Engineer: This site mixes greasy side chains, charged ones and exposed backbone across loops and helices, and a nanobody has to bury the first without stranding the rest. The target is a KilA-N domain-containing protein from Enterobacterales, possibly just one domain of it.

Target: MSTALIILNGVKISTDKQGRYRLNDLHKASGGEAKHQPSLWSTNQQTQALVDLLKKETLGNPIVSIEGRKGGTYACKELVYAYAMWISPEFHLHVIRTFDAVIMSEYKAKQD

Starting nanobody: QVQLVESGGGLVQAGASLRLSCAASGSGLNSDTDAMGWYRQAPGKQRELVAAIYPFKSRTNYADSVKGRFTISRDRAKNMVYLQMNSLKPEDTAVYYCNFRDEVFEGGPESWGQGTQVTVSS

Predicted structure:
């Protein structure tokens, strides 16, 4: 209830109970190209190094894969930005600006 | 405030084509970041999405009833959005509304045009 549901390029971005974002929805928002599948990104060496760093900083898992109907790869905000940049600098900026707009909207609502 | 003016509606026979235009103007307009679309409303019916075009790589979305017949496009330099309507059917008869949305979250701010009538006779 404290955070509005984010819409990125017309796609609703699903979250889990820990507030991690479904990367498969970002993939759809980016155009859904096969070369940009989250599984290709999540298994590369640089991504694994970043995941390891985030695990050291937190007690929780920064990225999880879930099977089934609502399955997919769910990742924390830092990994969302890394995934978006891996797709392209243009998509990275679009994701940053979308998240910033949501934060600003929430800030304005609290001031009322 | 973004202002929207639709044009290009009219009366045509089934099977014909029409091209709707929507001119966007005013403060707050950002053609690189904004979502735009076309909705329609027939008498006694709820307003429904026809087509939308989104800012990143001009991603599009169409109602199932118009896929393959209608094409949405945008001219960012002119702040224009178009709806090419081919193979028109009597059930396409409606008032067509242009929509502008700063849609980064559910329920975000939006603007509507006054609408343009499309009538398709059998």
């Amino acid at each position: 209830m404290s955070t509005a549901l984010i819409i990125l390029n017309g796609v609703k971005i699903s979250t889990d109970k820990q507030g991690r974002y479904r990367l498969n929805d970002l993939h759809k928002a980016s155009g859904g190209e096969a070369k940009h599948q989250p599984s290709l990104w999540s298994t590369n060496q640089q991504t694994q190094a970043l995941v390891d760093l985030l695990k050291k900083e937190t007690l929780g898992n920064p990225i999880v894969s879930i099977e089934g109907r609502k399955g997919g790869t769910y990742a924390c905000k830092e990994l969302v930005y890394a995934y978006a940049m891996w797709i392209s600098p243009e998509f990275h900026l679009h994701v940053i600006r979308t998240f910033d707009a949501v934060i600003m909207s929430e800030y304005k609502a609290k001031q009322d | 405030q973004v202002q929207l003016v639709e044009s290009g509606g009219g009366l045509v026979q089934a099977g014909a084509s029409l091209r709707l235009s929507c001119a966007a103007s005013g403060s707050g307009l950002n053609s690189d970041t904004d979502a735009m679309g076309w909705y329609r409303q027939a008498p006694g019916k709820q307003r429904e999405l026809v087509a939308a075009i989104y800012p990143f790589k001009s991603r599009t979305n169409y109602a199932d009833s118009v896929k393959g017949r209608f094409t949405i496009s945008r001219d960012r330099a002119k702040n224009m959005v178009y709806l090419q309507m081919n193979s028109l059917k009597p059930e396409d008869t409606a008032v067509y509304y242009c929509n502008f949305r700063d849609e980064v979250f559910e329920g975000g701010p939006e603007s509507w045009g006054q609408g343009t009538q499309v009538t398709v006779s059998s």

Analyst: Every structure and binding effect here is computed, not measured. Numbering runs sequentially along each chain, with no antibody scheme.

Engineer: Suppose the binder takes E106P and P109E in CDR3. Glu106 touches the target's Leu5, hydrogen-bonds to it backbone to backbone, and salt-bridges Lys12. Pro109 has no lasting contact. What happens?

Analyst: Binding would probably weaken greatly, and the mutant has no reliable pose. Proline lacks both a backbone NH and a charge, which could explain it, though the two mutations aren't separated.

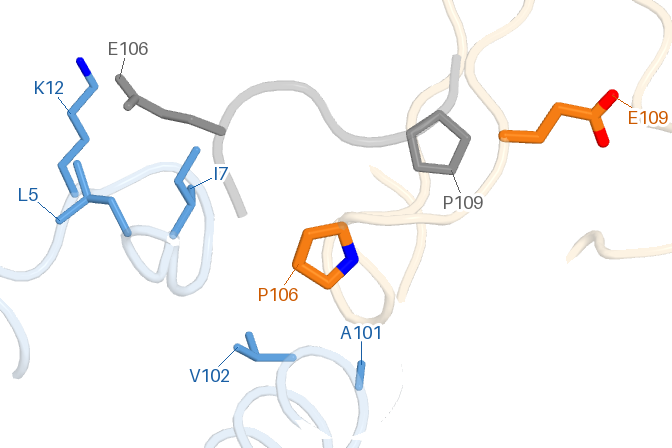
E106P and P109E laid onto the earlier pose near target Leu5, Ile7 and Lys12, with old side chains gray, new ones orange and target residues blue. Only one of the repeated predictions is pictured each time, with dashes for its possible hydrogen bonds; the discussion ignores those that don't recur across predictions.

Engineer: Determine whether binding rises after R59N. Arg59, in CDR2, hydrogen-bonds to the backbone of the target's Asn9 and Gly10.

Analyst: No, predicted binding falls sharply, and the placement becomes uncertain. Asparagine can donate hydrogen bonds but is probably too short to reach that loop.

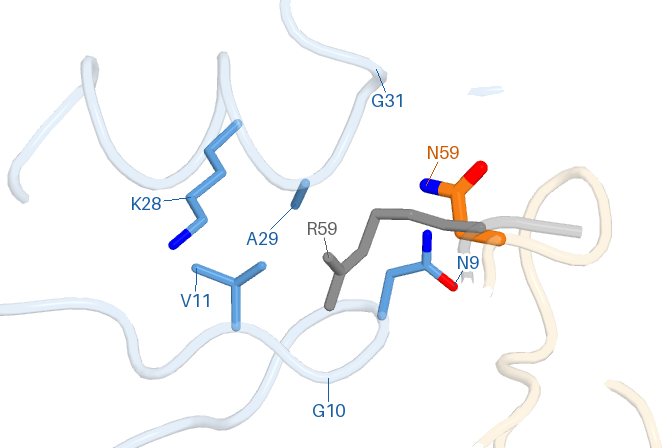
R59N beside target Asn9, Gly10 and Val11.

Engineer: Does V104T impair binding? Val104 pairs its backbone with the target's Ile7 and rests against Thr98, Ala101 and Val102.

Analyst: Yes, binding is predicted to suffer, and no dependable pose emerges. Threonine is shaped like valine, so the likely cost is a hydroxyl in a largely nonpolar spot.

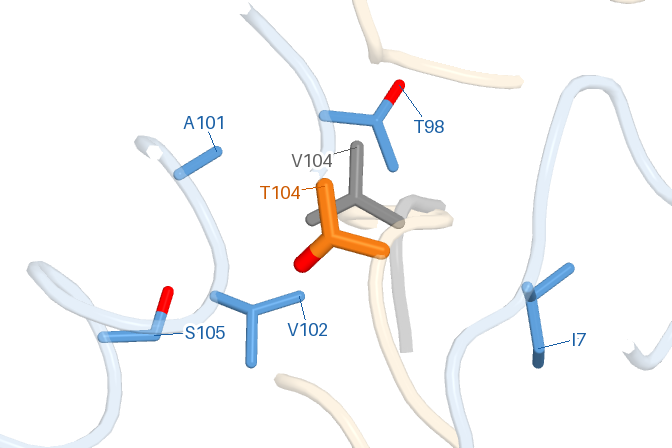
V104T among target Ile7, Thr98, Ala101 and Val102.

Engineer: Suppose S58G goes into CDR2, where Ser58 makes no consistent contact with the target. What then?

Analyst: Binding would likely improve, and this mutant becomes the running best. Gly58 makes no steady contact either, but the binder's Thr33 now meets the target's Thr98. Glycine may let the loops settle differently; the contacts don't establish how.

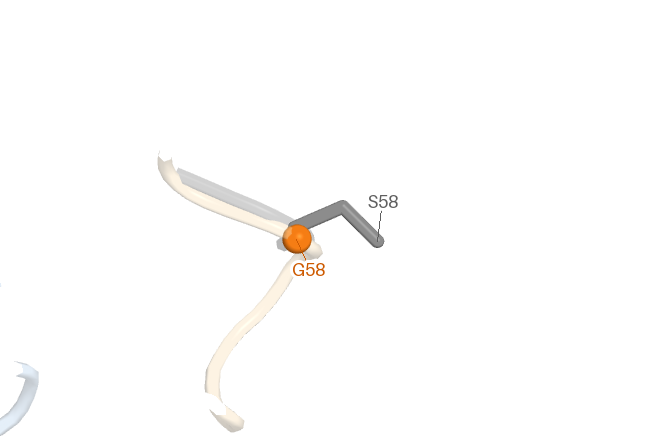
S58G, with no target residue close enough to draw.

Engineer: On that running best, determine whether binding rises after Y54V. Tyr54, in CDR2, lies against the target's Asn9 and Gly10.

Analyst: No, it falls steeply in the prediction, with no trustworthy pose. A flat ring can cover the backbone that glycine leaves exposed, and valine probably cannot span it.

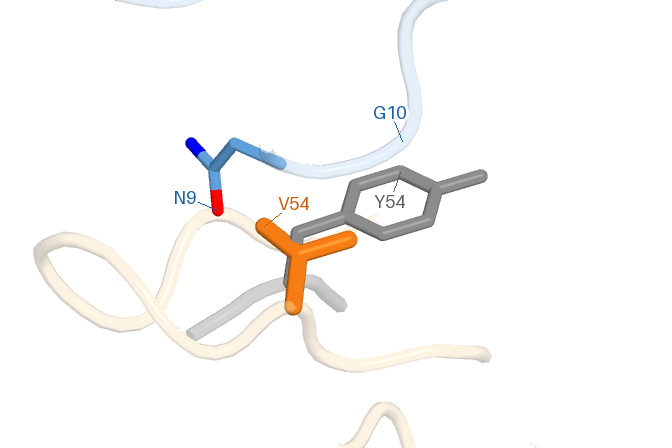
Y54V next to target Asn9 and Gly10.

Engineer: Do D32H and E103L together impair binding? Asp32, in CDR1, has a backbone hydrogen bond with the target's His94 and lies against Arg97, forming a salt bridge. Glu103, in CDR3, touches Ile7.

Analyst: Yes, predicted binding is badly impaired. His32 keeps the hydrogen bond and the Arg97 contact but loses the salt bridge. Leu103 still touches Ile7, and the binder's Phe105 gains the target's Val102. The lost charge pair is a suspect, but either mutation could be responsible.

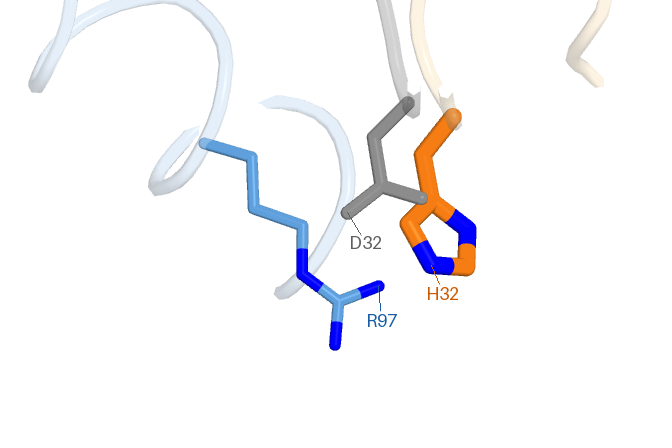
D32H beside target Arg97.

Engineer: Suppose E103I is introduced alone, replacing the glutamate that touches the target's Ile7. What happens?

Analyst: Binding would probably weaken a great deal. Ile103 holds no steady contact, so a greasy neighbor doesn't guarantee that a greasy residue fits. Glutamate may help shape CDR3, but the contacts leave the size of the loss unexplained.

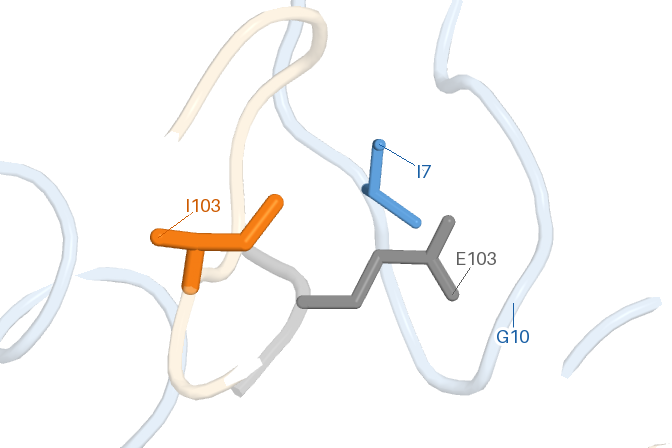
E103I near target Ile7 and Gly10.

Engineer: Determine whether binding rises after R59I with E103D. In the running best, Arg59 hydrogen-bonds to the target's Asn9 backbone and Glu103 touches Ile7.

Analyst: No, computed binding drops heavily and the pose is unresolved. Isoleucine's side chain cannot hydrogen-bond, and aspartate keeps the charge with less reach. Either might matter.

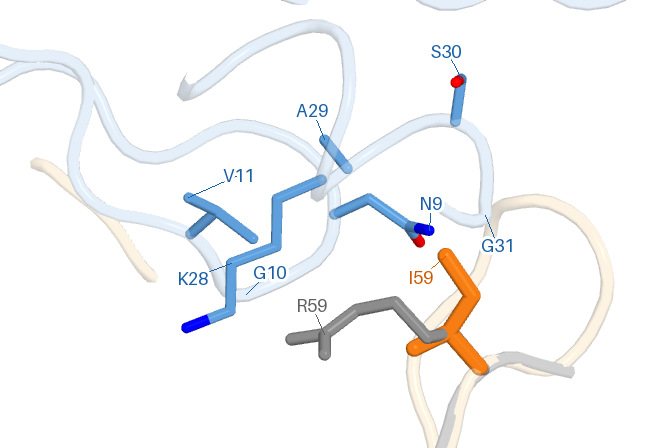
R59I laid onto the earlier pose near target Asn9, Gly10 and Val11.

Engineer: Do V104A and F105M impair binding? Val104 bonds to the target's Ile7 backbone and contacts Thr98, Ala101 and Val102. Phe105 touches the target's Ala4 and Ser105.

Analyst: Yes, the modelled binding is weaker. Ala104 retains the backbone bond but loses the other contacts, while Met105 shifts to Val102. Alanine plausibly underfills the space, though methionine's share is unknown.

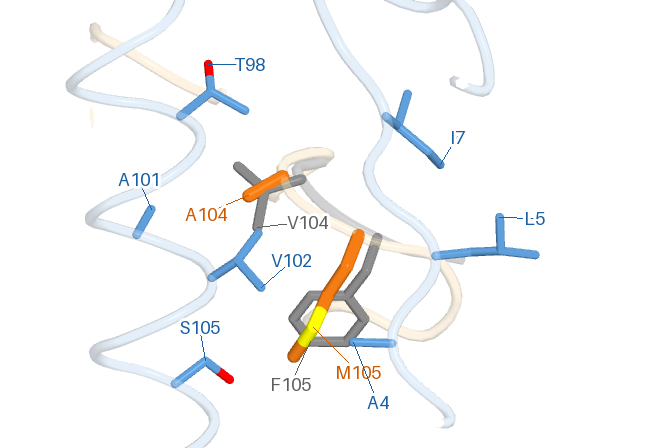
V104A and F105M among target Ala4, Ile7, Thr98, Ala101, Val102 and Ser105.

Engineer: Suppose T33L and F105V are introduced. The binder's Thr33, in CDR1, touches the target's Thr98, and Phe105 touches the target's Ala4 and Ser105. What happens?

Analyst: Binding would likely improve, making this the running best. Leu33 reaches both Arg97 and Thr98, and Val105 lies against Val102, while the binder's Asp32 stops nestling against Arg97. Better nonpolar contact with the helix is a plausible reason, but neither mutation can claim the credit alone.

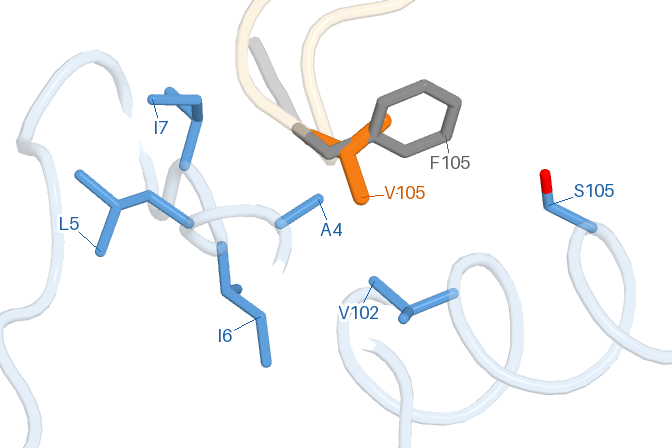
F105V near target Ala4, Val102 and Ser105.

Engineer: From there, determine whether binding rises after L33I. Leu33 sits against the target's Arg97 and Thr98.

Analyst: No, it is predicted to fall. Ile33 only grazes Arg97, Thr98 and Ala101, although the binder's Asp32 regains its His94 backbone bond and close contact with Arg97. Leucine branches farther from the backbone, which probably puts its bulk where the helix can meet it.

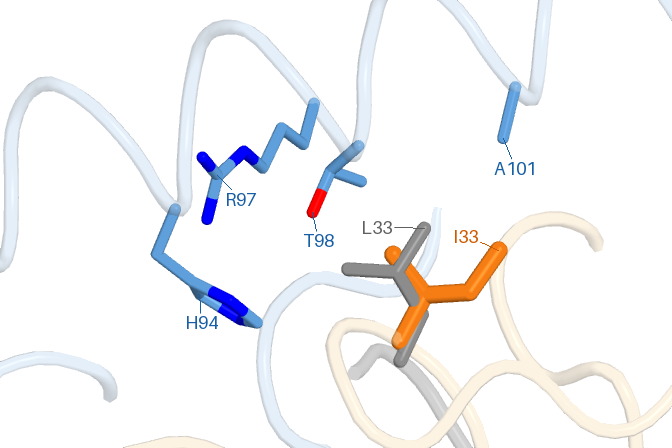
L33I facing target Arg97, Thr98 and Ala101.

Engineer: Does F56D impair binding? Phe56, in CDR2, makes a backbone hydrogen bond with the target's Asn9 and nestles among Asn9, Ser30, Glu90, Phe91 and His94.

Analyst: Yes, severely in the prediction, and no convincing pose remains. Aspartate removes the ring and would put a negative charge near Glu90, both likely costly.

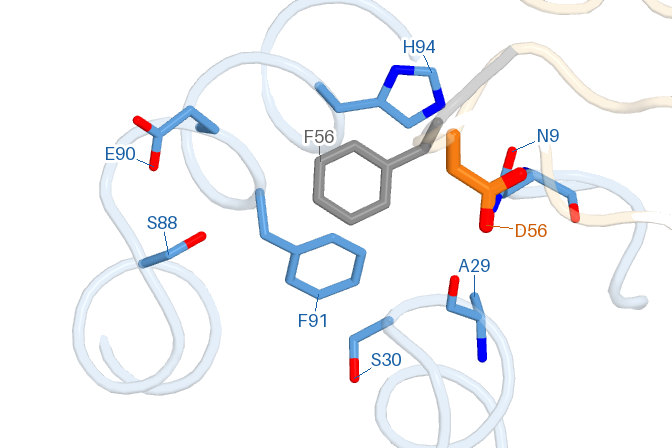
F56D laid onto the earlier pose among target Asn9, Ser30, Glu90, Phe91 and His94.

Engineer: Suppose F56H replaces that same phenylalanine, in its pocket between the target's Asn9 and His94. What then?

Analyst: Binding would probably weaken. His56 keeps the backbone bond and all the same neighbors, so the contacts alone don't explain it. A smaller, more polar ring presumably suits the space beside Phe91 less well.

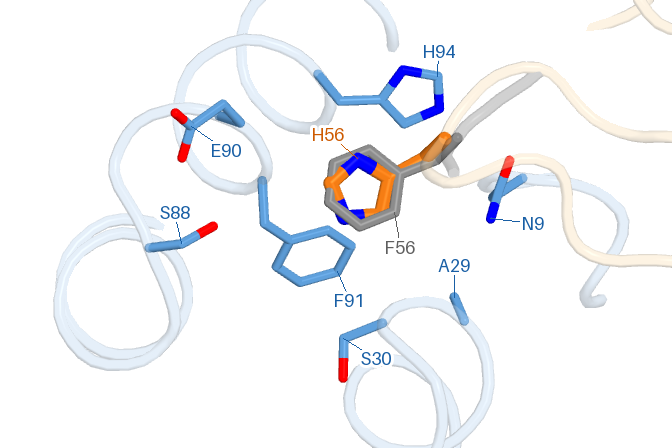
F56H among target Asn9, Ser30, Glu90, Phe91 and His94.

Engineer: Determine whether binding rises after L33E with V105I. Leu33 contacts the target's Arg97 and Thr98, and Val105 contacts Val102.

Analyst: No, predicted binding falls a long way, with no settled pose. Glutamate might seem a partner for Arg97, but it sacrifices a nonpolar surface and adds charge beside the binder's Asp32. Isoleucine's extra bulk could also contribute.

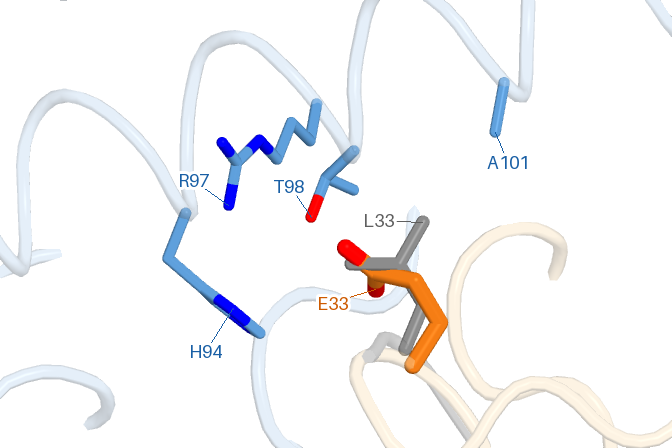
L33E laid onto the earlier pose near target His94, Arg97 and Thr98.

Engineer: Do Y54F and E106K impair binding? Tyr54 covers the target's Asn9 and Gly10. Glu106 bonds to the Leu5 backbone, touches Leu5 and Lys12, and salt-bridges the lysine.

Analyst: Yes, binding is expected to weaken. Phe54 preserves both contacts, whereas Lys106 has no stable partner. That points toward the charge reversal, without isolating it.

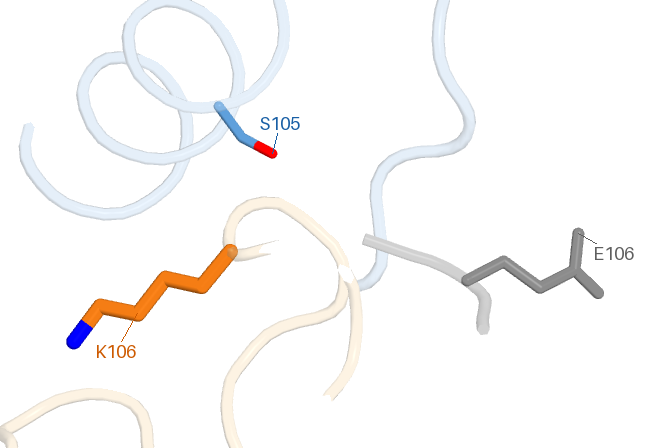
E106K with the old binder laid onto the new pose, near target Ser105.

Engineer: Suppose E106K comes alone, replacing the glutamate that engages the target's Leu5 and Lys12. What happens?

Analyst: Binding would probably weaken greatly. Lys106 again finds no steady contact, plausibly because Lys12 repels it and the backbone pairing goes too. The reversal suffices for a predicted loss. Phe54 may have softened that loss, but it is never tried alone.

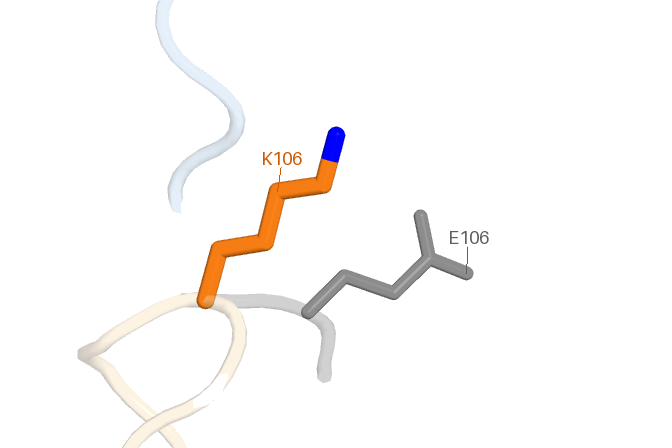
E106K with the old binder laid onto the new pose and no target residue close enough to draw.

Engineer: Which design comes out best overall?

Analyst: The one carrying T33L, S58G and F105V. Its predicted binding is far better than the starting design's, with moderate confidence in the interface.

Final nanobody: QVQLVESGGGLVQAGASLRLSCAASGSGLNSDLDAMGWYRQAPGKQRELVAAIYPFKGRTNYADSVKGRFTISRDRAKNMVYLQMNSLKPEDTAVYYCNFRDEVVEGGPESWGQGTQVTVSS

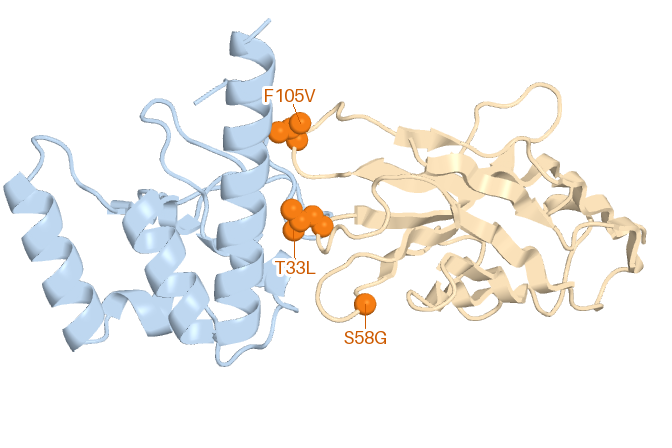
The final complex, target pale blue and binder pale orange, with side chains that differ from the start as orange spheres.

Engineer: So what does this target want from a binder?

Analyst: In CDR2, the predictions favor a ring at 54 over the target's Asn9 and Gly10, phenylalanine at 56 beside Phe91 and His94, glycine at 58, and arginine at 59 reaching the Asn9 backbone. In CDR3, they favor Glu103 by the target's Ile7, and Val104 and Glu106 pairing with the backbone of Ile7 and Leu5, with the valine against the helix and the glutamate meeting Lys12. In CDR1, Asp32 pairs with the target's Arg97 and leucine at 33 lies along Arg97 and Thr98. That leucine and Val105 show their gain only as a pair.

The predictions argue against polar replacements at binder positions 56 and 104, smaller side chains such as valine at 54 or asparagine at 59, isoleucine at 33 or 103, and a positive charge at 106.